User: The bacterial RNA-binding protein yhbY offers a site where hydrophobic strand residues lie among basic side chains and exposed loop backbone. How can an antibody cover the greasy parts while satisfying the polar groups beside them?

Target: MQLAGFQRKHLKGLAHGLKPIVFVGKEGLTDPVHDAVEEALLGHELIKVRFLDFKDQRKDLAEKLAKKSQSALVGMIGHLAILYRPHPEPEHRRVELPTKKDKKEKKKDK

Starting antibody Fv: VH: QVKLQQSGAEFVKAGASVKLSCKTSGYTFTDFKMHWVKQSPGQGLEWIGEINPYKDETNYNQKFKGKATLTVDKSSSTAYMHLNSLTSEDSAVYYCTSEYDDPGSWGQGTTVTVSS VL: DIELTQSPLSLPVSLGDQASISCTSSQSLLPFKNVYFLHWYLQKPGQSPKLLIYTAYYRQSGVPDRFSGSGSGTDFTLKISRVEAADLGIYFCSQDSQLPDTFGGGTKLEIK

This is the structural model for those sequences.
């Protein structure tokens, strides 16, 4: 999933203060971890992932998680990874992304 | 190295106010919430409240609403707690604690002693 | 408010013993797929509390593997497989599943 820069900023701003709900232990990207990511994205669309180890590898692991879940890696807040995937059914979506149209309207209002 | 350096001990009279500080280093201050916790002598820990320094949003334990006010200064990476109308029941050690996940996310504590 | 009740209040041990500390919440900690926002801290004399276990099961960086957390629903346990002198102090559980955050009353781990 591809995100424009202003969309990443928006999602990162929304992610501040969220608690991580997916945890990656010493065993790495196990099937239970991938299942947890899938369920968290379906329930919350925007999630944080905590790595219990893997200091220098955290971003690479986060990219692998995003690829497998077909989500976007929005970025990192500290050492937590931010993943985003909108709900497949539009009426169940809770996280709104700004578009180029919304960006134009925001500038006009200023 | 993550470090939460709290301000020094306070010895104040009942009815006064104090402002405690918690200066952070070693991580991006605005990335994580800051919490404040009270430890009374011989007692457990009480959560006072939290502040999201990115959004400047607070949540307080109802017990401490009107007693405590949490603020931040983003430019100095410092969190503050203002305690008003002090009584002897406010005599305690006060900790700041960051949601950052490395060791050392608690400050060393600030002792407040309130005399009548 | 969620009340956390720790047991025992005092736990005398010999070095090398196994120790087990209980934390019981007044209501379920609202799990999301086995994520319980229940944490364990150790406070050594003259020091601030230090995080040992977060979300019931996961050791904080630098915490030895002789520490383990378990439990679900309302009943949670911290175990120490072989107590060392460095493990002595007061253990607290905490929850941040619902505001306000709350702490257990503490369990003092001390030498017999």
């Amino acid at each position: 999933m591809q995100l424009a820069g202003f969309q990443r900023k928006h999602l990162k701003g929304l992610a501040h203060g969220l608690k991580p709900i997916v945890f990656v232990g010493k065993e790495g990207l196990t099937d239970p971890v991938h299942d947890a990511v899938e369920e968290a994205l379906l329930g919350h669309e925007l999630i944080k992932v905590r790595f219990l180890d893997f200091k220098d590898q955290r971003k690479d692991l986060a990219e692998k998680l995003a690829k497998k879940s077909q989500s976007a890696l929005v970025g990192m807040i500290g050492h937590l990874a931010i993943l985003y995937r909108p709900h497949p059914e539009p009426e169940h979506r809770r996280v709104e992304l700004p578009t180029k149209k919304d960006k134009k309207e925001k500038k006009k209002d200023k | 190295q993550v470090k939460l350096q709290q301000s020094g001990a306070e010895f104040v009279k009942a009815g006064a106010s104090v402002k405690l500080s918690c200066k952070t280093s070693g991580y991006t201050f605005t990335d994580f919430k800051m919490h404040w916790v009270k430890q009374s002598p011989g007692q457990g820990l009480e959560w006072i409240g939290e502040i999201n320094p990115y959004k400047d949003e607070t949540n307080y334990n109802q017990k401490f609403k009107g007693k405590a006010t949490l603020t931040v200064d983003k430019s100095s990476s410092t969190a503050y707690m203002h305690l008003n109308s002090l009584t002897s029941e406010d005599s305690a050690v006060y900790y700041c604690t960051s949601e950052y996940d490395d060791p050392g996310s608690w400050g060393q504590g600030t002792t407040v002693t309130v005399s009548s | 408010d969620i009340e956390l009740t720790q047991s025992p209040l005092s736990l005398p041990v010999s070095l090398g013993d196994q120790a087990s500390i209980s934390c019981t919440s007044s209501q379920s900690l609202l799990p999301f797929k086995n994520v319980y926002f229940l944490h364990w801290y150790l406070q050594k004399p003259g020091q601030s509390p230090k995080l040992l276990i977060y979300t019931a099961y996961y050791r904080q960086s630098g915490v030895p593997d002789r520490f383990s957390g378990s439990g679900s629903g309302t009943d949670f346990t911290l175990k120490i497989s072989r107590v060392e002198a460095a493990d002595l102090g007061i253990y607290f559980c905490s929850q941040d599943s619902q505001l306000p955050d709350t702490f257990g009353g503490g369990t003092k781990l001390e030498i017999k």

Expert: We can follow substitutions round by round, comparing each variant with the reference, the best design so far. All structures and binding outcomes here are computed predictions, and none comes from an experiment. Binder residues carry a VH or VL label, and the rest belong to the target. Numbering is sequential along each chain and follows no antibody scheme.

User: What do VL Y57N and VL Y58F do together?

Expert: Predicted binding is weaker, so the starting design remains the reference. In CDR-L2, VL Y58 rests against target F23 and L52, while VL Y57 has no stable contact. The variant cannot be placed reliably, leaving its contacts and each substitution's share unknown.

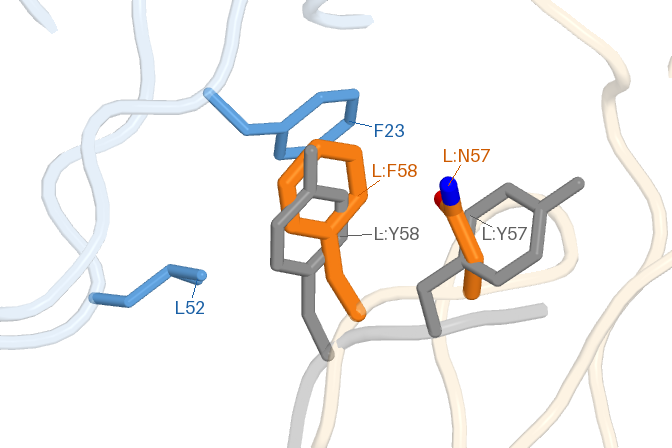
VL Y57N and VL Y58F near target F23 and L52, with old side chains gray, new ones orange and target residues blue. Each close-up shows one of several predicted models, with close polar atoms joined by dashes; the description keeps to bonds found in a majority of the models.

User: And VL V35L with VL Y58F?

Expert: This pair makes predicted binding far weaker. VL V35, in CDR-L1, shares target F23 with VL Y58. A longer leucine might crowd that patch, but there is no trustworthy structure of the variant to check.

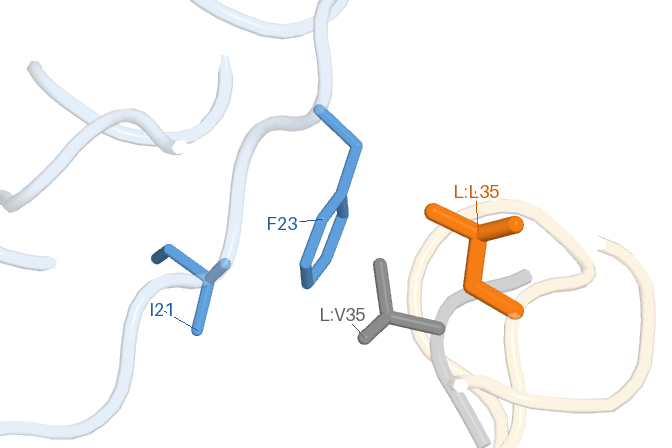
VL V35L beside target I21 and F23, with the variant laid onto the reference pose.

User: What about VL P31A with VL Y58F?

Expert: Predicted binding is stronger, and both substitutions enter the reference. VL F58 lies against F23 and L52 as tyrosine does, so that packing needs no hydroxyl. VL position 31 has no steady contact as either residue, though removing proline may let CDR-L1 settle differently. Neither change can be credited alone.

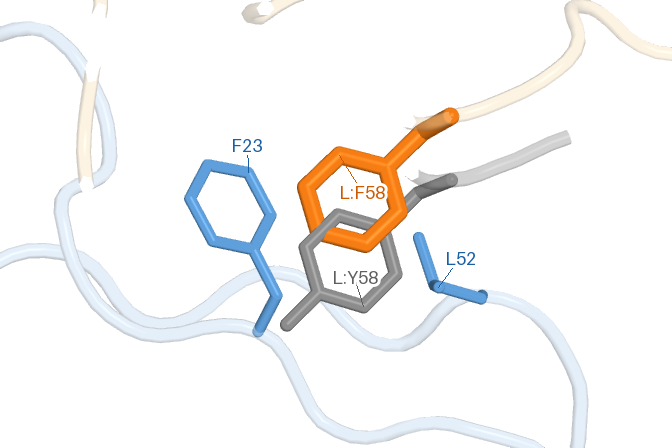
VL Y58F beside target F23 and L52.

User: How does VL F37Y fare?

Expert: It gives stronger predicted binding and is carried forward. This CDR-L1 ring still lies against target K19 and now also hydrogen-bonds to the backbone of P20. Since the only addition is a hydroxyl, that bond is the likely reason: it adds a polar contact without sacrificing packing.

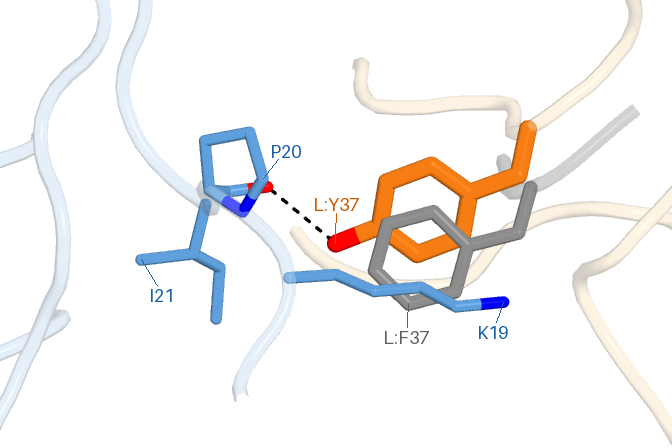
VL F37Y with target K19, P20 and I21.

User: What happens with VL F32I and VL F58M?

Expert: Predicted binding weakens, and neither is kept. VL I32 retains phenylalanine's contacts with I21, E39 and A40. VL M58, however, only grazes F23, V24 and G25, whereas the ring sits against F23 and L52. Losing that flat surface may be the cost, though either substitution could contribute. New contacts from VH F32 to G78 and L80, and from VH Y100 to H79, do not compensate.

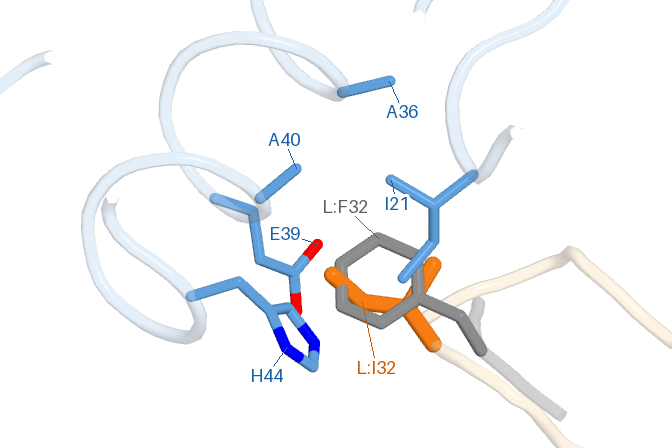
VL F32I among target I21, E39, A40 and H44.

User: Does VH D101N make a difference?

Expert: Predicted binding is about the same, so the reference stands. In CDR-H3, VH D101 hydrogen-bonds to R50 through its own backbone, and both touches and hydrogen-bonds to H79. Neutral asparagine merely brushes R50. The contacts do not explain why these losses cost so little.

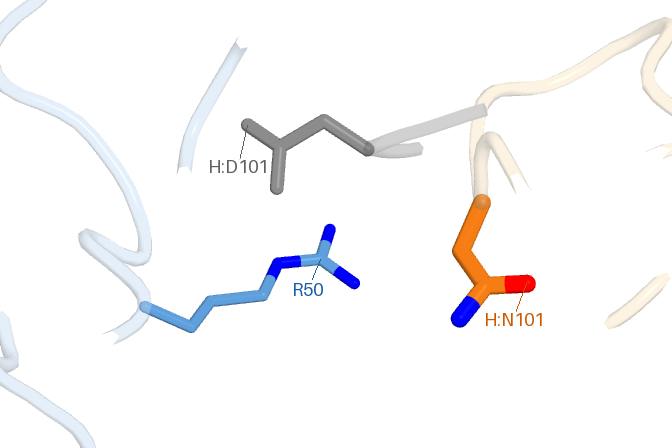
VH D101N near target R50, with the old binder laid onto the new pose.

User: What about a larger ring, VL F58W?

Expert: There is little change in predicted binding, and phenylalanine stays. Tryptophan covers the same F23 and L52, while framework residue VL Y54 gains contact with F23 and VL Q60 hydrogen-bonds to R50. The patch seems to accept a larger aromatic without rewarding it.

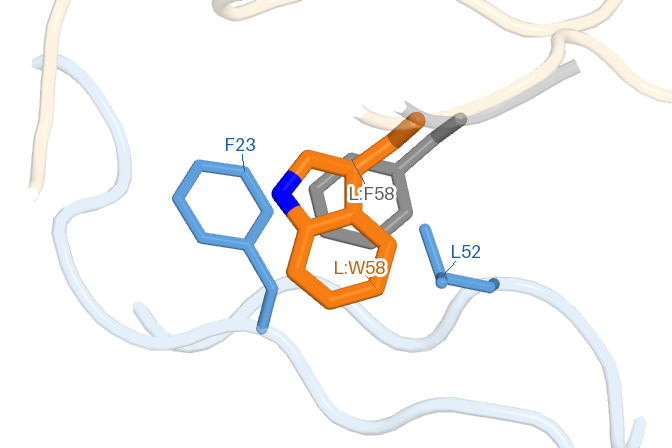
VL F58W beside target F23 and L52.

User: And VH Y54W with VH D102E?

Expert: Predicted binding stays roughly level, and the pair is not adopted. In CDR-H2, VH Y54 touches G13 and H16, but tryptophan keeps only H16. VH D102 scarcely reaches R50, whereas the longer glutamate forms a salt bridge with it and also meets P20. Elsewhere VH Y100 gains contact with H79, VH D101 loses its hydrogen bond to H79, and VL F32 leaves I21. Gains and losses may cancel.

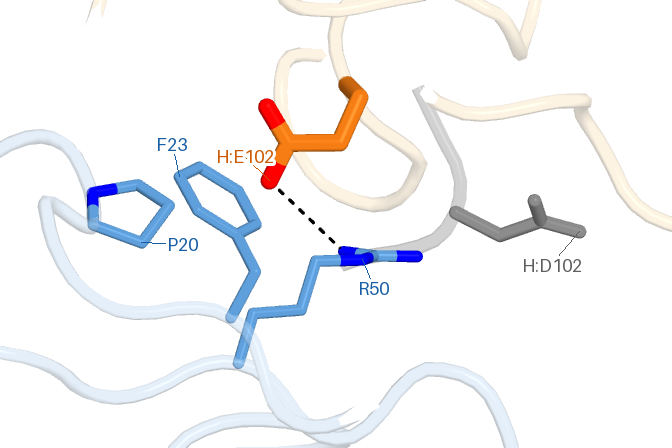
VH D102E near target P20, F23 and R50, with the old binder laid onto the new pose.

User: What comes of VL L30P with VL F32L?

Expert: Much weaker predicted binding. VL F32 sits against I21, E39 and A40, while VL L30 has no lasting contact. The variant has no dependable placement. Proline could distort CDR-L1, or leucine could fit less well than the ring, and this round cannot separate those possibilities.

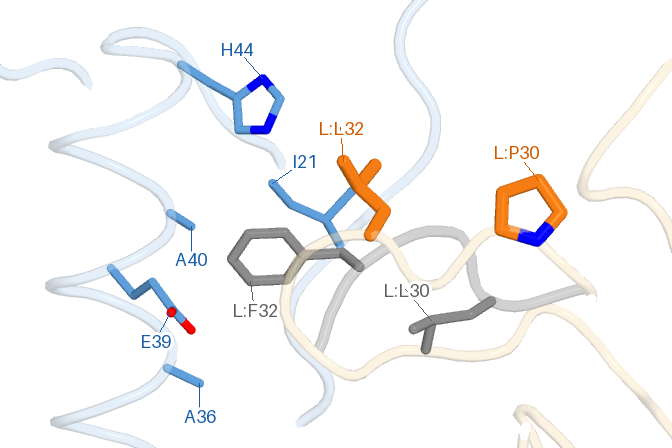
VL L30P and VL F32L with target I21, E39, A40 and H44.

User: How about VH D102G with VL K33P?

Expert: Binding is predicted to be stronger, and both join the reference. VL K33, salt-bridged to E39 in the starting design, hardly reaches it by this stage, while proline nestles against it. VH position 102 only skims R50 before and after. VH Y100 gains contacts with G78 and H79, and VL Y54 with F23. Glycine may free CDR-H3 while proline steadies CDR-L1, but their contributions are not separated.

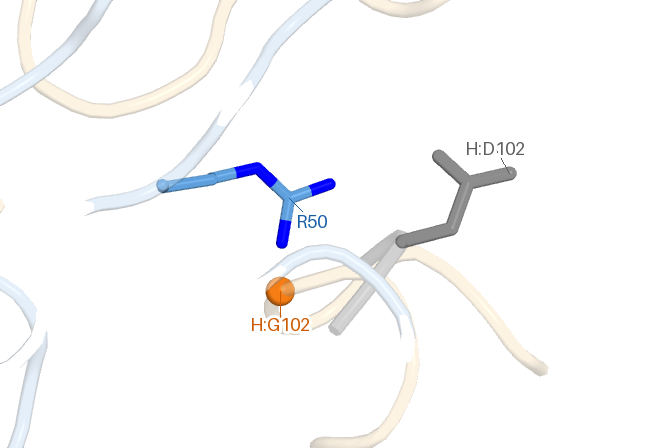
VH D102G near target R50, with the old binder laid onto the new pose.

User: What do VH T30A and VL V35L give?

Expert: Predicted binding is weaker, so both are dropped. VH T30, in CDR-H1, makes a backbone hydrogen bond to H16, which alanine only grazes. VL L35 keeps valine's contacts with I21 and F23, but VL F32 loses H44 and VH Y100 loses G78. The bulkier leucine may displace its neighbours, although VH T30A could also matter.

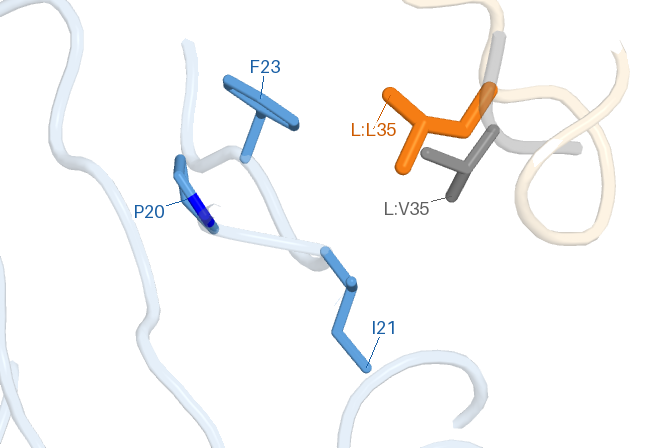
VL V35L with target P20, I21 and F23.

User: And VH T30I alone?

Expert: It leaves predicted binding essentially unchanged, and threonine stays. The hydrogen bond to H16 survives, as is reasonable for a bond made by the binder's backbone. The threonine hydroxyl appears dispensable.

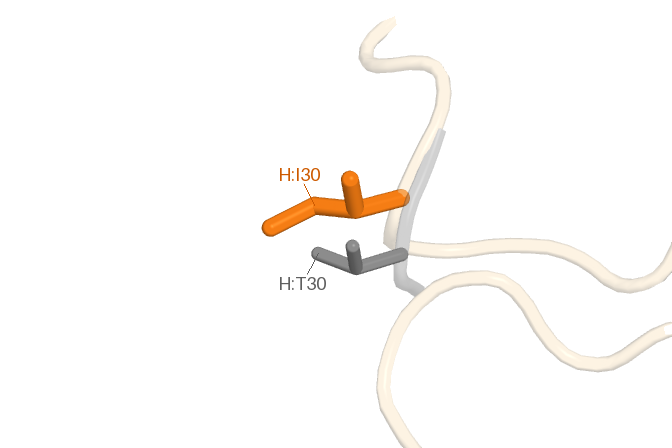
VH T30I, with no target residue close enough to be drawn.

User: What about VL F32I with VL V35I?

Expert: Predicted binding is far weaker. VL F32 spans I21, E39, A40 and H44, but isoleucine keeps only I21 and H44. VL I35 holds F23 while losing I21, and VL P33 comes away from E39. Both replacements are hydrophobic, so the loss suggests that CDR-L1 needs particular shapes to bridge the target's strand and helix.

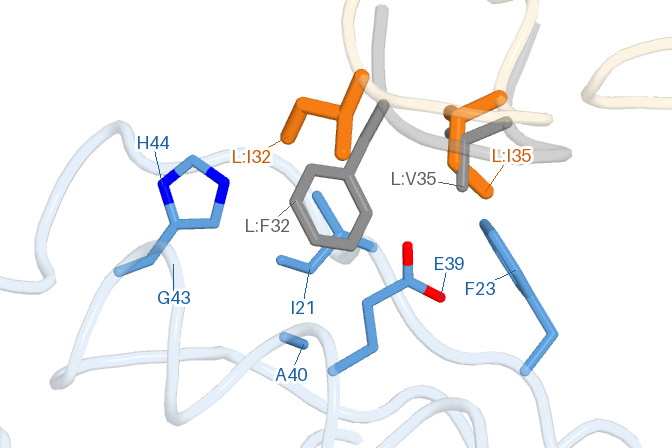
VL F32I and VL V35I among target I21, F23, E39, A40 and H44.

User: What does VL Y37G do?

Expert: It weakens predicted binding greatly. Glycine has neither the ring that lies against K19 nor the hydroxyl that can bond to the P20 backbone, and it may loosen the loop too. No reliable bound arrangement emerges, so this explanation is inferred from the reference.

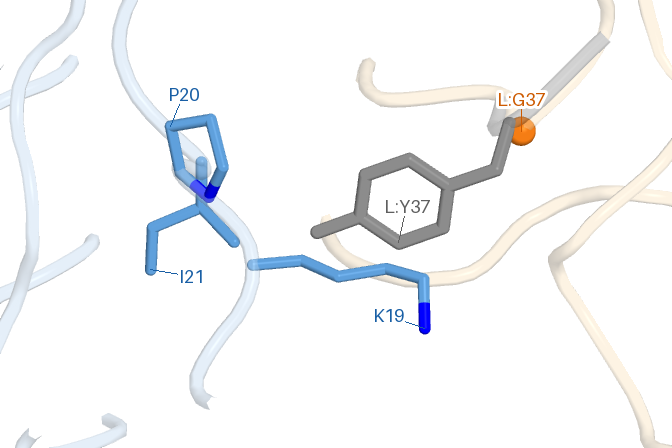
VL Y37G near target K19, P20 and I21, with the variant laid onto the reference pose.

User: And VH T30A with VL S97T?

Expert: Predicted binding is much the same, and the reference holds. Alanine again gives up the bond to H16, VH Y100 loses G78, and VH D101 loses its backbone bond to R50. VL position 97, in CDR-L3, has no steady contact either way. That VH T30A is tolerated here points to VL V35L as the likelier problem in their earlier pairing.

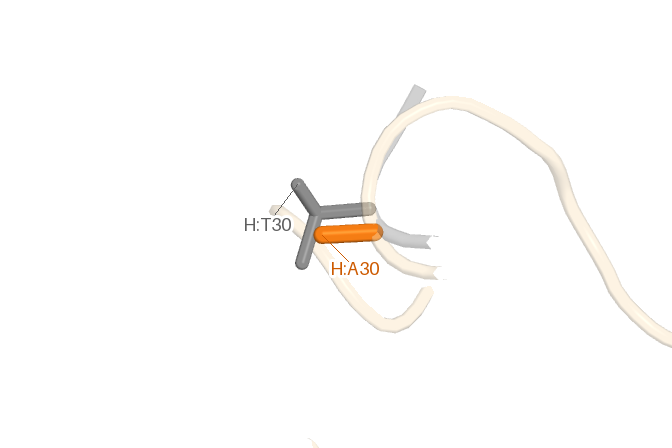
VH T30A, with no target residue near enough to show.

User: What about VL S97T by itself?

Expert: No appreciable change in predicted binding, so serine stays. Neither residue engages the target consistently. This also makes it less likely that VL S97T masks a cost of VH T30A in the previous round.

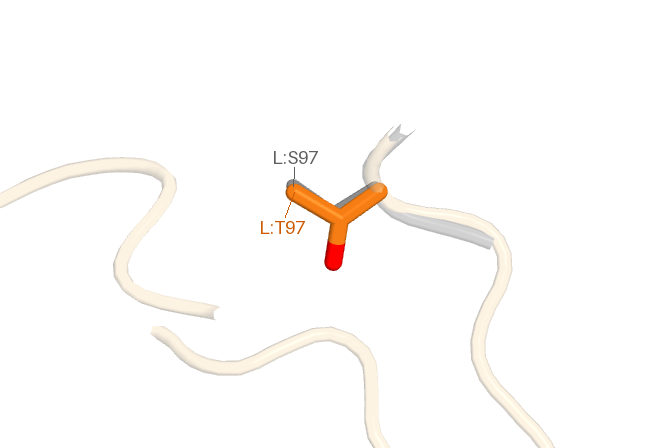
VL S97T, with no target residue within drawing distance.

User: How does VH K33Y turn out?

Expert: Predicted binding becomes far weaker. VH K33, in CDR-H1, lies against G17, where the target presents only backbone. A broad, rigid ring may not fit where a slender, flexible lysine does, or the charge may matter. The variant's position is too uncertain to tell.

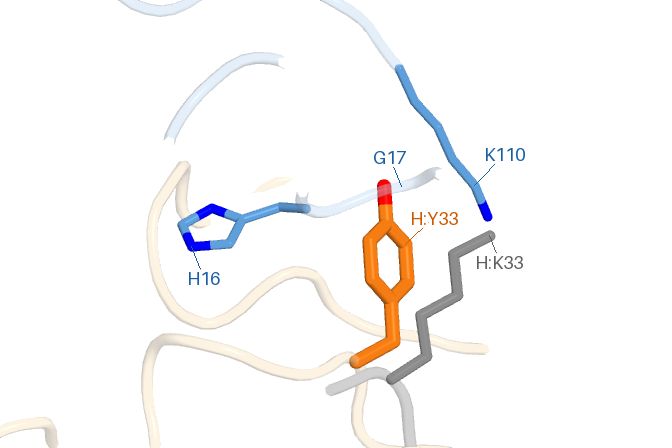
VH K33Y with target H16, G17 and K110.

User: And VH Y54I with VH D101L?

Expert: Together they give much weaker predicted binding. VH I54 keeps H16 but loses G13. VH L101 retains the backbone bond to R50 and still touches H79, but loses the R50 salt bridge and the H79 hydrogen bond. VH K55 also loses its bond to the H16 backbone, and VH Y100 leaves G78. Leucine may suit these polar neighbours poorly, but charge loss alone is an unlikely explanation because asparagine is tolerated. Removing the VH Y54 ring may matter as well.

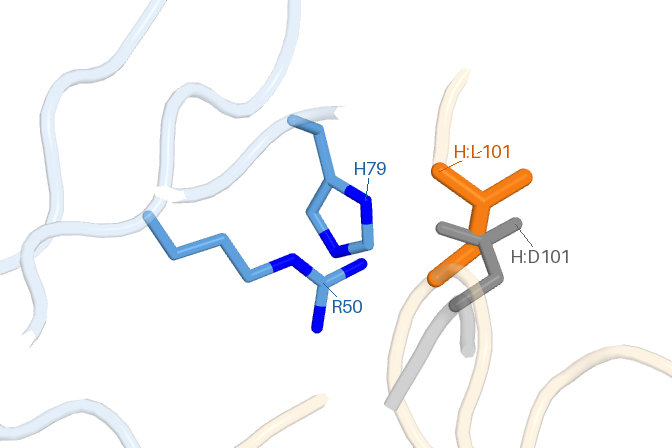
VH D101L beside target R50 and H79.

User: Which design is best overall?

Expert: The reference carrying VL P31A, VL K33P, VL F37Y, VL Y58F and VH D102G. Its predicted binding is far stronger than the starting design's, with moderate confidence in the modelled interface.

Final design: VH: QVKLQQSGAEFVKAGASVKLSCKTSGYTFTDFKMHWVKQSPGQGLEWIGEINPYKDETNYNQKFKGKATLTVDKSSSTAYMHLNSLTSEDSAVYYCTSEYDGPGSWGQGTTVTVSS VL: DIELTQSPLSLPVSLGDQASISCTSSQSLLAFPNVYYLHWYLQKPGQSPKLLIYTAYFRQSGVPDRFSGSGSGTDFTLKISRVEAADLGIYFCSQDSQLPDTFGGGTKLEIK

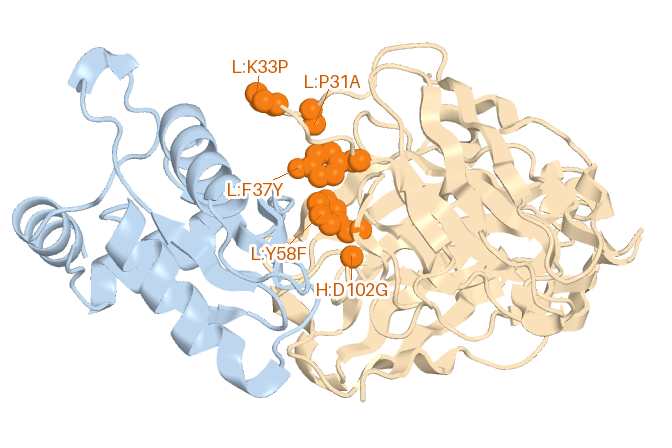
The final complex, with the target pale blue, the binder pale orange and side chains that differ from the start as orange spheres.

User: What does this target want from a binder?

Expert: The predictions favor closely fitted hydrophobic cover with polar bonds alongside. Tyrosine at VL 37 has the clearest support, combining packing against K19 with a hydrogen bond to the P20 backbone. Phenylalanine at VL 32 spans I21 and the neighbouring helix, compact valine at VL 35 fits I21 and F23, and an aromatic at VL 58 joins VL Y54 over F23 and L52. Proline at VL 33 and glycine at VH 102 are favored as a pair, as are alanine at VL 31 and phenylalanine at VL 58.

On VH, the predictions favor keeping lysine at position 33 against G17 and, less certainly, an aromatic at 54 near H16 and a polar residue at 101 near R50. VH F32 and VH Y100 cover the target stretch from I77 to L80, though neither is varied.

They argue against glycine at VL 37 and tyrosine at VH 33. Paired substitutions also caution against enlarging VL 35 or replacing the rings at VL 32, VL 58 and VH 54 with non-aromatic side chains. At this site, shape appears to matter along with hydrophobicity.